The target is a DUF306 domain-containing protein from Gammaproteobacteria.

Target sequence: MTHKRHYFWLAATIGLLASAYLNAQGEDSSPLENTSWQLVEIKSSSGAVQRPGNPENYLLRFRLNGRAQITADCNEAGATWDHEGNSLRLTELVTTRKLCVAPSLFNFFIMHLQNTRQVELGTERLTLSAENRMAELIFEPYVFTPSF

Starting binder sequence: QEEEEYERFNESSFFRSAIQEMAQQSRDAALRAAAEELLRSQRDNADDGGGGDDDDEYVFRLDESFMRDFFRLYDRFFAAQQ

The two are predicted to dock like this:
């Protein structure tokens, strides 16, 4: 008689855990995941605009598992990205430190990426900005163009 | 064996490099002087213990005052690019 009551309780607890597990898995995808972006301008709070000579030298790619892949002129960088609503942070940022041919936006681009706190995803445009909007990074979709 | 050498982001290093780049590339003497003054102010923040380590000549305190002065310099520099 006692064995039947034990199995009854065990079945109930298993069902409860399965429900909690399924709920946790379904809710955290970001529209940024698997997207790739090239920098088209840096805009300051004064309205001054800087444009890279080649947008393909300044890439931000949101990979799976929270990994960001970054191209910054002659350097490469990696980070962890965390996106919730209008909030974006890049953490654990690592970079190479090659000396790029001047003029370069490398230092400014990496600094702005590190200071990013807000994101706006629009049609064909991504905007990253700092907490007080002192500068904005404006991107467009990156499309890989194979060599002919 | 030629693996790429990745370094953790260091705010002092990147701010120093950005300010130095603005100083070196500016054709405006007042802007160069402002950039060099901003660098000097951050050396003074780091003068205790500077005798021990080789690389830490600057310690940037990213307080509101520094960020205001840095972005004022930044805006002047990029406006002058035109």
């Amino acid at each position: 008689m006692t064995h039947k009551r034990h199995y009854f309780w065990l079945a109930a607890t298993i069902g409860l855990l399965a429900s909690a597990y399924l709920n946790a898995q379904g809710e955290d995808s970001s529209p940024l995941e698997n997207t790739s972006w090239q920098l088209v301008e840096i805009k300051s709070s004064s309205g001054a605009v800087q444009r890279p000579g080649n947008p393909e030298n300044y890439l931000l790619r949101f990979r799976l598992n929270g990994r960001a892949q970054i191209t910054a002129d002659c350097n490469e960088a990696g980070a962890t990205w965390d996106h919730e609503g209008n909030s974006l942070r890049l953490t654990e940022l690592v970079t190479t430190r090659k000396l790029c041919v001047a003029p370069s936006l490398f230092n400014f681009f990496i600094m702005h990426l590190q200071n990013t706190r807000q994101v706006e995803l629009g049609t064909e445009r991504l905007t990253l900005s700092a907490e007080n909007r002192m500068a904005e990074l404006i991107f467009e979709p990156y499309v890989f163009t194979p060599s002919f | 064996q030629e693996e790429e050498e990745y370094e953790r982001f260091n705010e002092s290093s990147f701010f120093r490099s950005a300010i130095q780049e603005m100083a070196q590339q500016s054709r405006d003497a007042a802007l160069r002087a402002a950039a060099e003054e901003l660098l000097r102010s951050q050396r003074d923040n780091a003068d205790d213990g500077g005798g021990g380590d080789d690389d830490d000549e600057y310690v940037f305190r990213l307080d509101e005052s520094f960020m205001r002065d840095f972005f004022r310099l930044y805006d002047r520099f990029f406006a002058a690019q035109q």

The structures and effects on binding described here are a prediction model's presumably reasonable guesses, and none has been measured.

What happens when Glu21Gln is made in the binder's first helix? It comes out ahead in the prediction. The glutamate only grazed the target's Ser104, Asn107 and Phe108, whereas glutamine hydrogen-bonds to the Ser104 backbone and to Asn107 while resting against Phe108. A neutral amide can donate hydrogen bonds as well as accept them, which probably suits this partly greasy spot better than a charge. Glu21Gln enters the baseline, the best design so far.

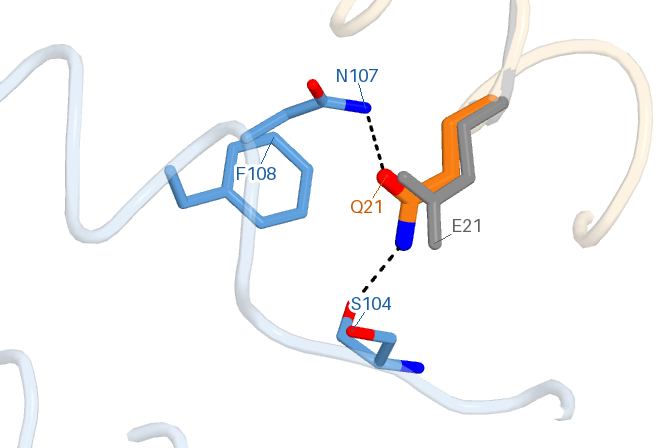
Glu21Gln beside target Ser104, Asn107 and Phe108, with the old side chain in gray, the new one in orange and target residues in blue. Dashes in these pictures mark polar contacts in a single prediction; the text follows the consensus of the predictions, so the two can differ.

How does the binder fare with Glu5Pro, Phe70Ala, Phe71Leu and Phe77Thr together? The predicted loss is large, and no reliable binding arrangement emerges. The phenylalanines, all in the binder's third helix, lay against the target's Met111, Met134 and Phe108, respectively. Shrinking them removes hydrophobic surface, and proline may disturb the first helix, but the blame cannot be divided.

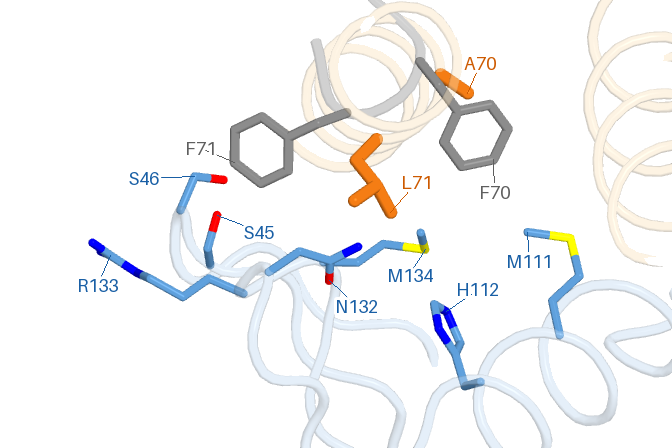
Phe71Leu and Phe70Ala, laid onto the earlier design's pose, near target Met111, His112 and Met134.

Does Met22Ile, in the first helix, make a difference? The prediction is about level, so the baseline stays. Methionine reached the target's Phe108, while the shorter, branched isoleucine has no lasting target contact. Binder Gln21 also loses its hydrogen bond to target Asn107. Those contacts seem dispensable here.

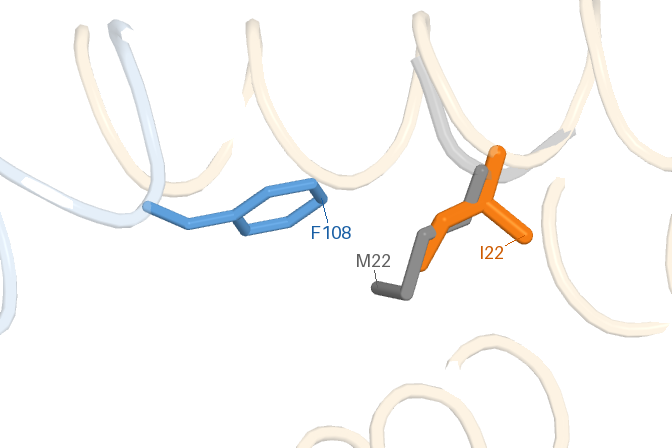
Met22Ile next to target Phe108.

What about combining Glu7Leu, Phe14Tyr, Phe71His and Asp75Phe? This variant is predicted to bind far worse and cannot be placed on the target with confidence. Binder Phe14 sat among target residues including Phe106, Ile110 and Met111, Phe71 met target Met134, and Asp75 hydrogen-bonded to target Ser44 and Ser46. Adding polarity at greasy contacts while removing it at a polar one is a plausible cause, though no replacement is isolated.

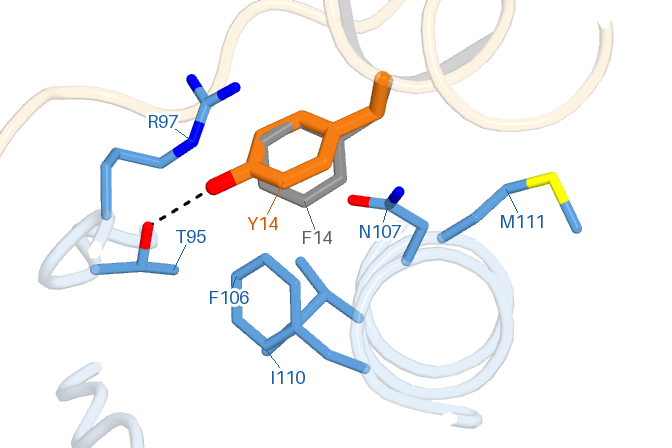
Phe14Tyr among target Thr95, Arg97, Phe106, Asn107, Ile110 and Met111.

What does Glu7Gln do alone? It is expected to hurt. The backbone hydrogen bond from this first-helix position to target Thr95 survives, and glutamine now leans on target Arg97, but binder Phe78 loses its backbone hydrogen bond to target Gln50. Giving up a negative charge near an arginine may be costly, although the contacts do not establish that.

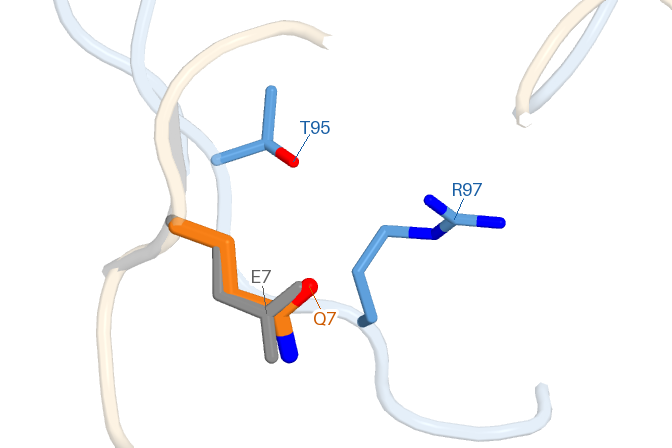
Glu7Gln near target Thr95 and Arg97.

How do Phe15Trp and Gln82Asn compare with the baseline? The pair comes out behind in the prediction. Tryptophan meets the target's Met111 just as phenylalanine did. At the binder's tail, glutamine hydrogen-bonded to the backbone of target Val49, which the shorter asparagine apparently cannot reach. Binder Phe77 also leaves target Phe108. Either replacement could be responsible.

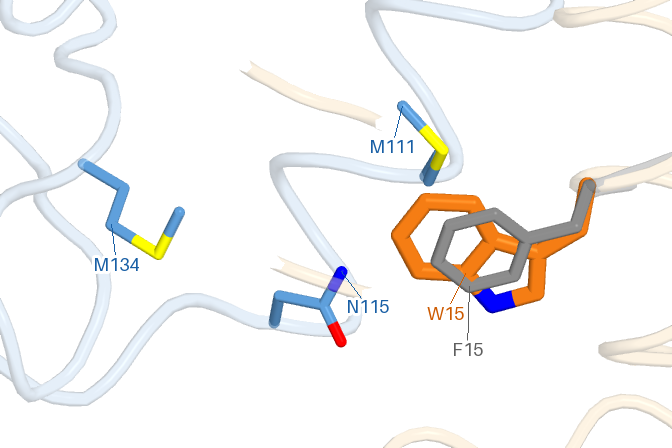
Phe15Trp with target Met111, Asn115 and Met134.

What follows from Ala18Tyr, in the first helix? It is computed to be strongly unfavorable, leaving no trustworthy model of the complex. The alanine's methyl group fitted against Phe108 and Met111 on the target's helix. Where two helices approach this closely, there is probably no room for an aromatic ring.

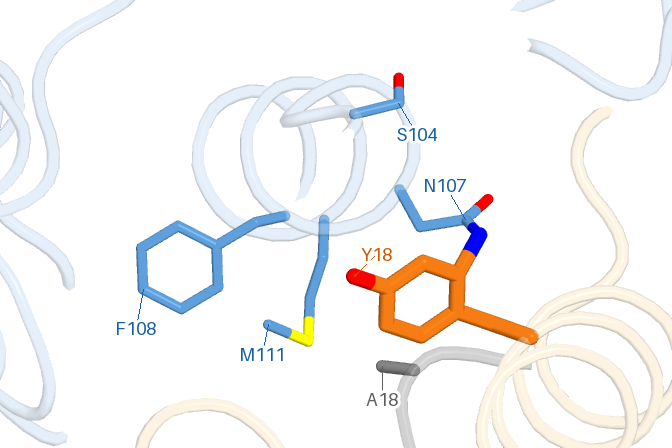
Ala18Tyr facing target Ser104, Asn107, Phe108 and Met111.

Where do Glu7Asp and Gln82Leu leave the design? They put it far behind in the prediction. Aspartate keeps the charge and the backbone bond to target Thr95. Leucine, with no polar side-chain group, loses the hydrogen bond to target Val49, and binder Phe14 slips off target Met111. These modest changes do not fully explain so large a drop.

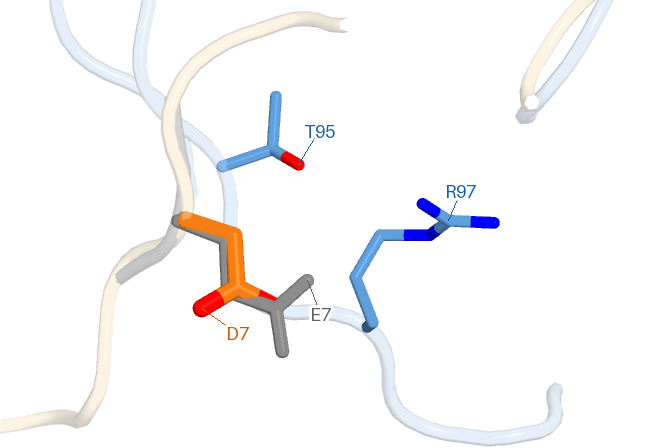
Glu7Asp near target Thr95 and Arg97.

What is the effect of Glu4Asp, Phe15Trp, Phe71Met and Phe77Met? Together they bring a predicted loss. The shorter aspartate gives up a salt bridge to target Lys98 and only brushes Thr96. Binder Trp15 adds contact with target Met134, and the methionines keep the old partners, with Met71 also reaching target Ser44. However, binder Phe78 separates from target Phe108 and loses its backbone bond to Gln50. The added contacts seem not to repay those lost.

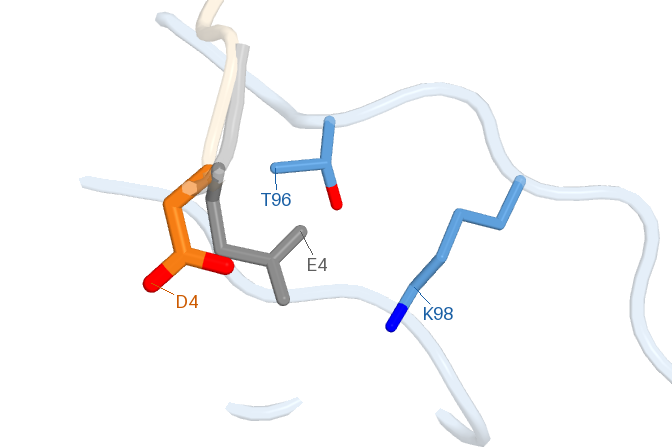
Glu4Asp beside target Thr96 and Lys98.

What if the charge on the third helix is reversed with Asp75Arg? The variant is predicted to bind worse. Aspartate accepted hydrogen bonds from the target's Ser44 and Ser46, whereas arginine merely skims Ser45. Binder Phe78 again loses its backbone bond to target Gln50. This serine-rich turn appears to prefer a short acceptor to a long, positive donor.

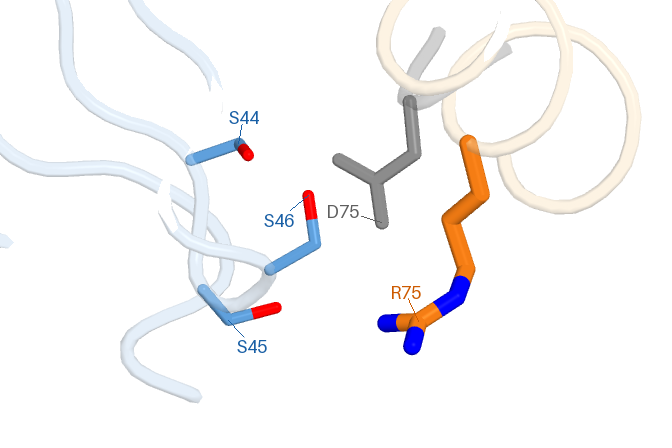
Asp75Arg by target Ser44, Ser45 and Ser46.

How does the set Phe9Tyr, Ser17Ala, Phe70Leu and Ala79Lys perform? It is computed to be unfavorable. Binder Phe9 nestled against target Leu93, Ile110 and Gln114 and made a backbone bond to Leu93, but tyrosine hydrogen-bonds to target Arg97 instead. Binder residue 17 loses its own bond to Arg97, Leu70 keeps target Met111, and Lys79 makes only glancing contact. Trading a hydrophobic site for a polar one may be the cost, but the trial does not single it out.

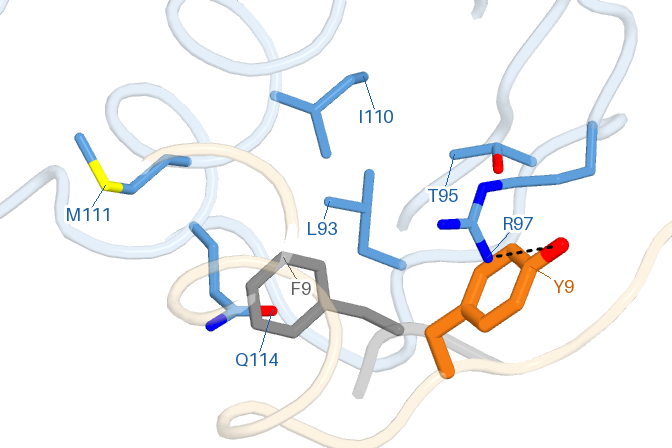
Phe9Tyr amid target Leu93, Arg97, Ile110 and Gln114.

What does the added hydroxyl of Phe78Tyr do? It causes a large predicted loss, with no dependable placement of the binder. At the end of the third helix, phenylalanine lay against the target's Ile42, Gln50 and Phe108. A hydroxyl on the ring's tip may collide with that surface or be buried without a partner.

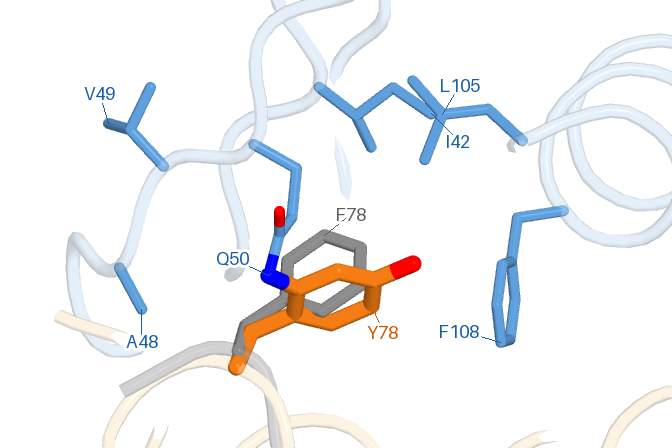
Phe78Tyr near target Ile42, Gln50, Leu105 and Phe108.

And what of Phe14Thr with Phe78Ile? This pair is predicted to bind better and joins the baseline. Threonine gives up the ring's broad contact with the target but keeps Met111 and hydrogen-bonds to Gln114. Isoleucine settles along the target strand at Ala48, Val49 and Gln50. Binder Glu7 gains a salt bridge to target Arg97, while binder Ser13 and Ser17 lose their bonds to it. Smaller side chains may let the helices seat differently, though neither replacement can claim the gain alone.

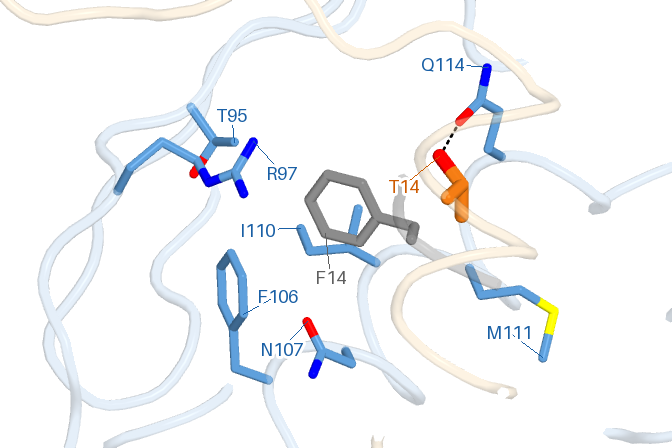
Phe14Thr with target Arg97, Phe106, Ile110, Met111 and Gln114.

How does Asn10Arg, in the first helix, affect this new baseline? It gives a predicted gain and is carried forward. Asparagine lightly touched target Gln114, and arginine also brushes Glu92, Leu93 and Val94. The binder shifts, so that its Glu7 hydrogen-bonds to the backbone of target Glu92 and its Tyr6 leaves target Val94, Thr95 and Thr96. Attraction to the acidic Glu92 may contribute, but no salt bridge appears, and the repositioning could matter more.

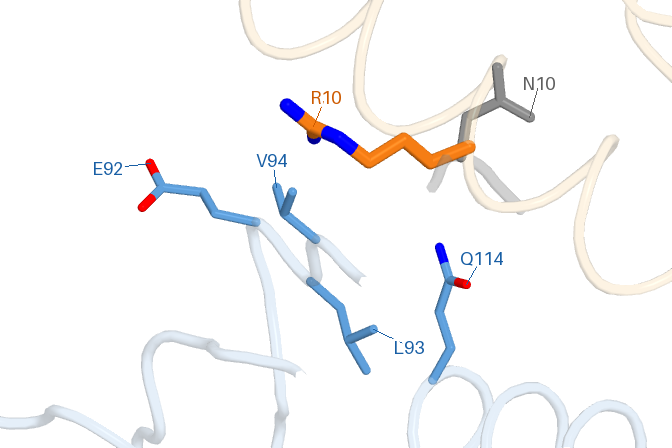
Asn10Arg near target Glu92, Leu93, Val94 and Gln114.

What comes of Glu11Leu, Thr14Arg, Tyr74Leu and Ile78Phe? They are expected to hurt badly, and the model finds no convincing complex. Leucine cannot reproduce binder Glu11's salt bridge to target Arg117, or binder Tyr74's hydrogen bonds to target Gln50 and His112. Arginine brings bulk and charge to a position facing target Ile110 and Met111, while position 78 reverts to its original ring. Several of these could contribute.

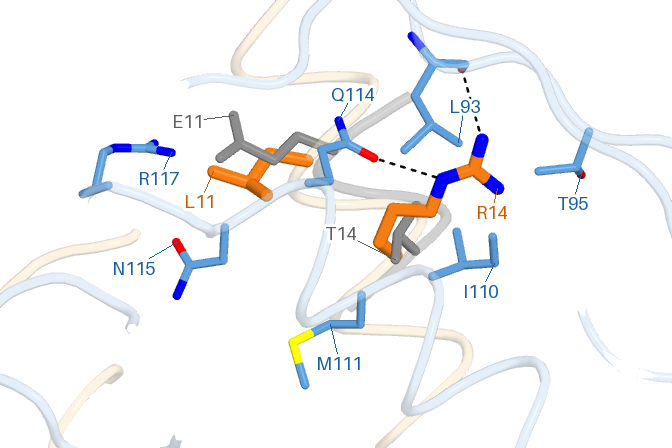
Thr14Arg and Glu11Leu near target Ile110, Met111, Gln114 and Arg117.

What happens with Phe15Val by itself? The design comes out behind in the prediction. Phenylalanine covered the target's Met111 and Asn115, whereas valine hardly reaches Met111. Binder Tyr74 gains contact with target Ile42 but loses its hydrogen bond to His112. Valine is probably too short to fill the space, and it is also a poorer helix former.

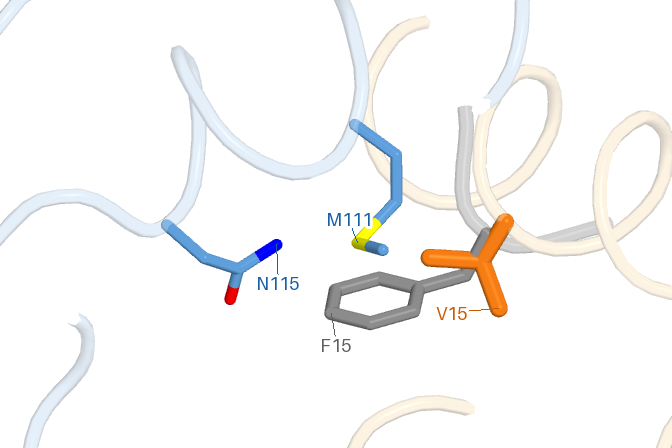
Phe15Val opposite target Met111 and Asn115.

How does Phe15Val fare alongside Ala79Asp? This too is computed to be unfavorable against the baseline. Valine again makes only faint contact, and aspartate, like alanine, just grazes target Ala48. Binder Arg10 gains a hydrogen bond to the backbone of target Leu93, but binder Tyr74 again lets go of its bond to target His112. The valine alone could account for the loss.

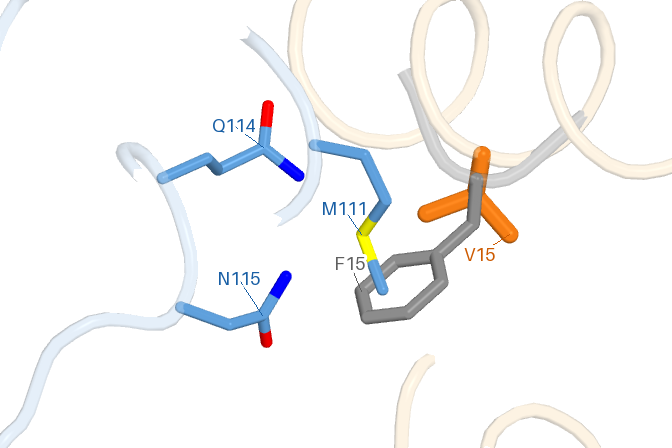
Phe15Val near target Met111, Gln114 and Asn115.

What do Gln1Ser, Glu11Arg, Thr14Ala and Ser17Ala do together? They come out ahead in the prediction and become part of the baseline. Binder residue 1 has no stable target contact either way. Arginine stays against target Gln114 and hydrogen-bonds to Asn115, although a like charge near Arg117 replaces the salt bridge. Binder Ala14 keeps target Met111 while losing Ile110 and the bond to Gln114, and Ala17 still meets target Asn107. Alanines may steady the helix and allow a close fit, but the credit belongs to the group.

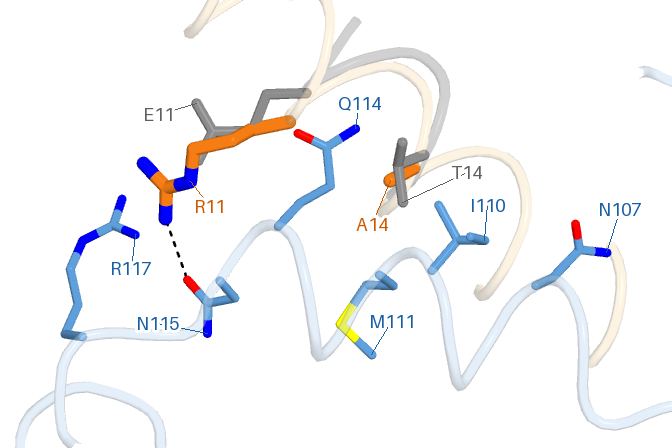
Thr14Ala and Glu11Arg near target Met111, Gln114, Asn115 and Arg117.

That design is the best overall, predicted to bind far better than the start and with a confidently modelled interface. It carries Gln1Ser, Asn10Arg, Glu11Arg, Phe14Ala, Ser17Ala, Glu21Gln and Phe78Ile.

Final binder sequence: SEEEEYERFRRSSAFRAAIQQMAQQSRDAALRAAAEELLRSQRDNADDGGGGDDDDEYVFRLDESFMRDFFRLYDRFIAAQQ

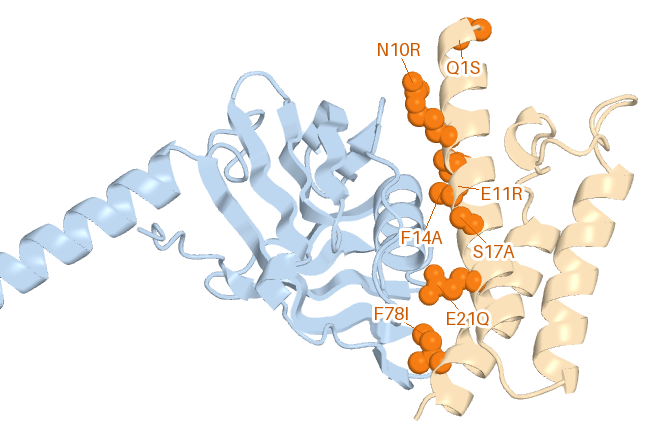
The whole final complex, with the target in pale blue, the binder in pale orange and side chains that differ from the start as orange spheres.

The predictions favor a binder that covers the target's Phe108 and Met111 with its first and third helices. On the binder's first helix, that means alanine at 18, a phenylalanine at 15 and an amide at 21 that can bond to target Ser104 and Asn107. Small residues at binder positions 14 and 17 also fit, though they were tried only in combinations. Toward the target's Glu92 loop, binder Arg10 is favored and Glu7 is worth keeping.

On the third helix, the best design retains phenylalanines at 70, 71 and 77 against target Met111, Met134 and Phe108. It also keeps binder Tyr74 bonded to target Gln50 and His112, and Asp75 bonded to target Ser44. Binder Ile78 lies along the target's Ala48 to Gln50 strand, whose backbone the tail's Gln82 engages.

The clearest things the predictions advise against in the binder are a bulky ring at 18, tyrosine at 78, valine at 15, arginine at 75 and glutamine at 7. Stripping several aromatic side chains from the third helix at once also looks risky.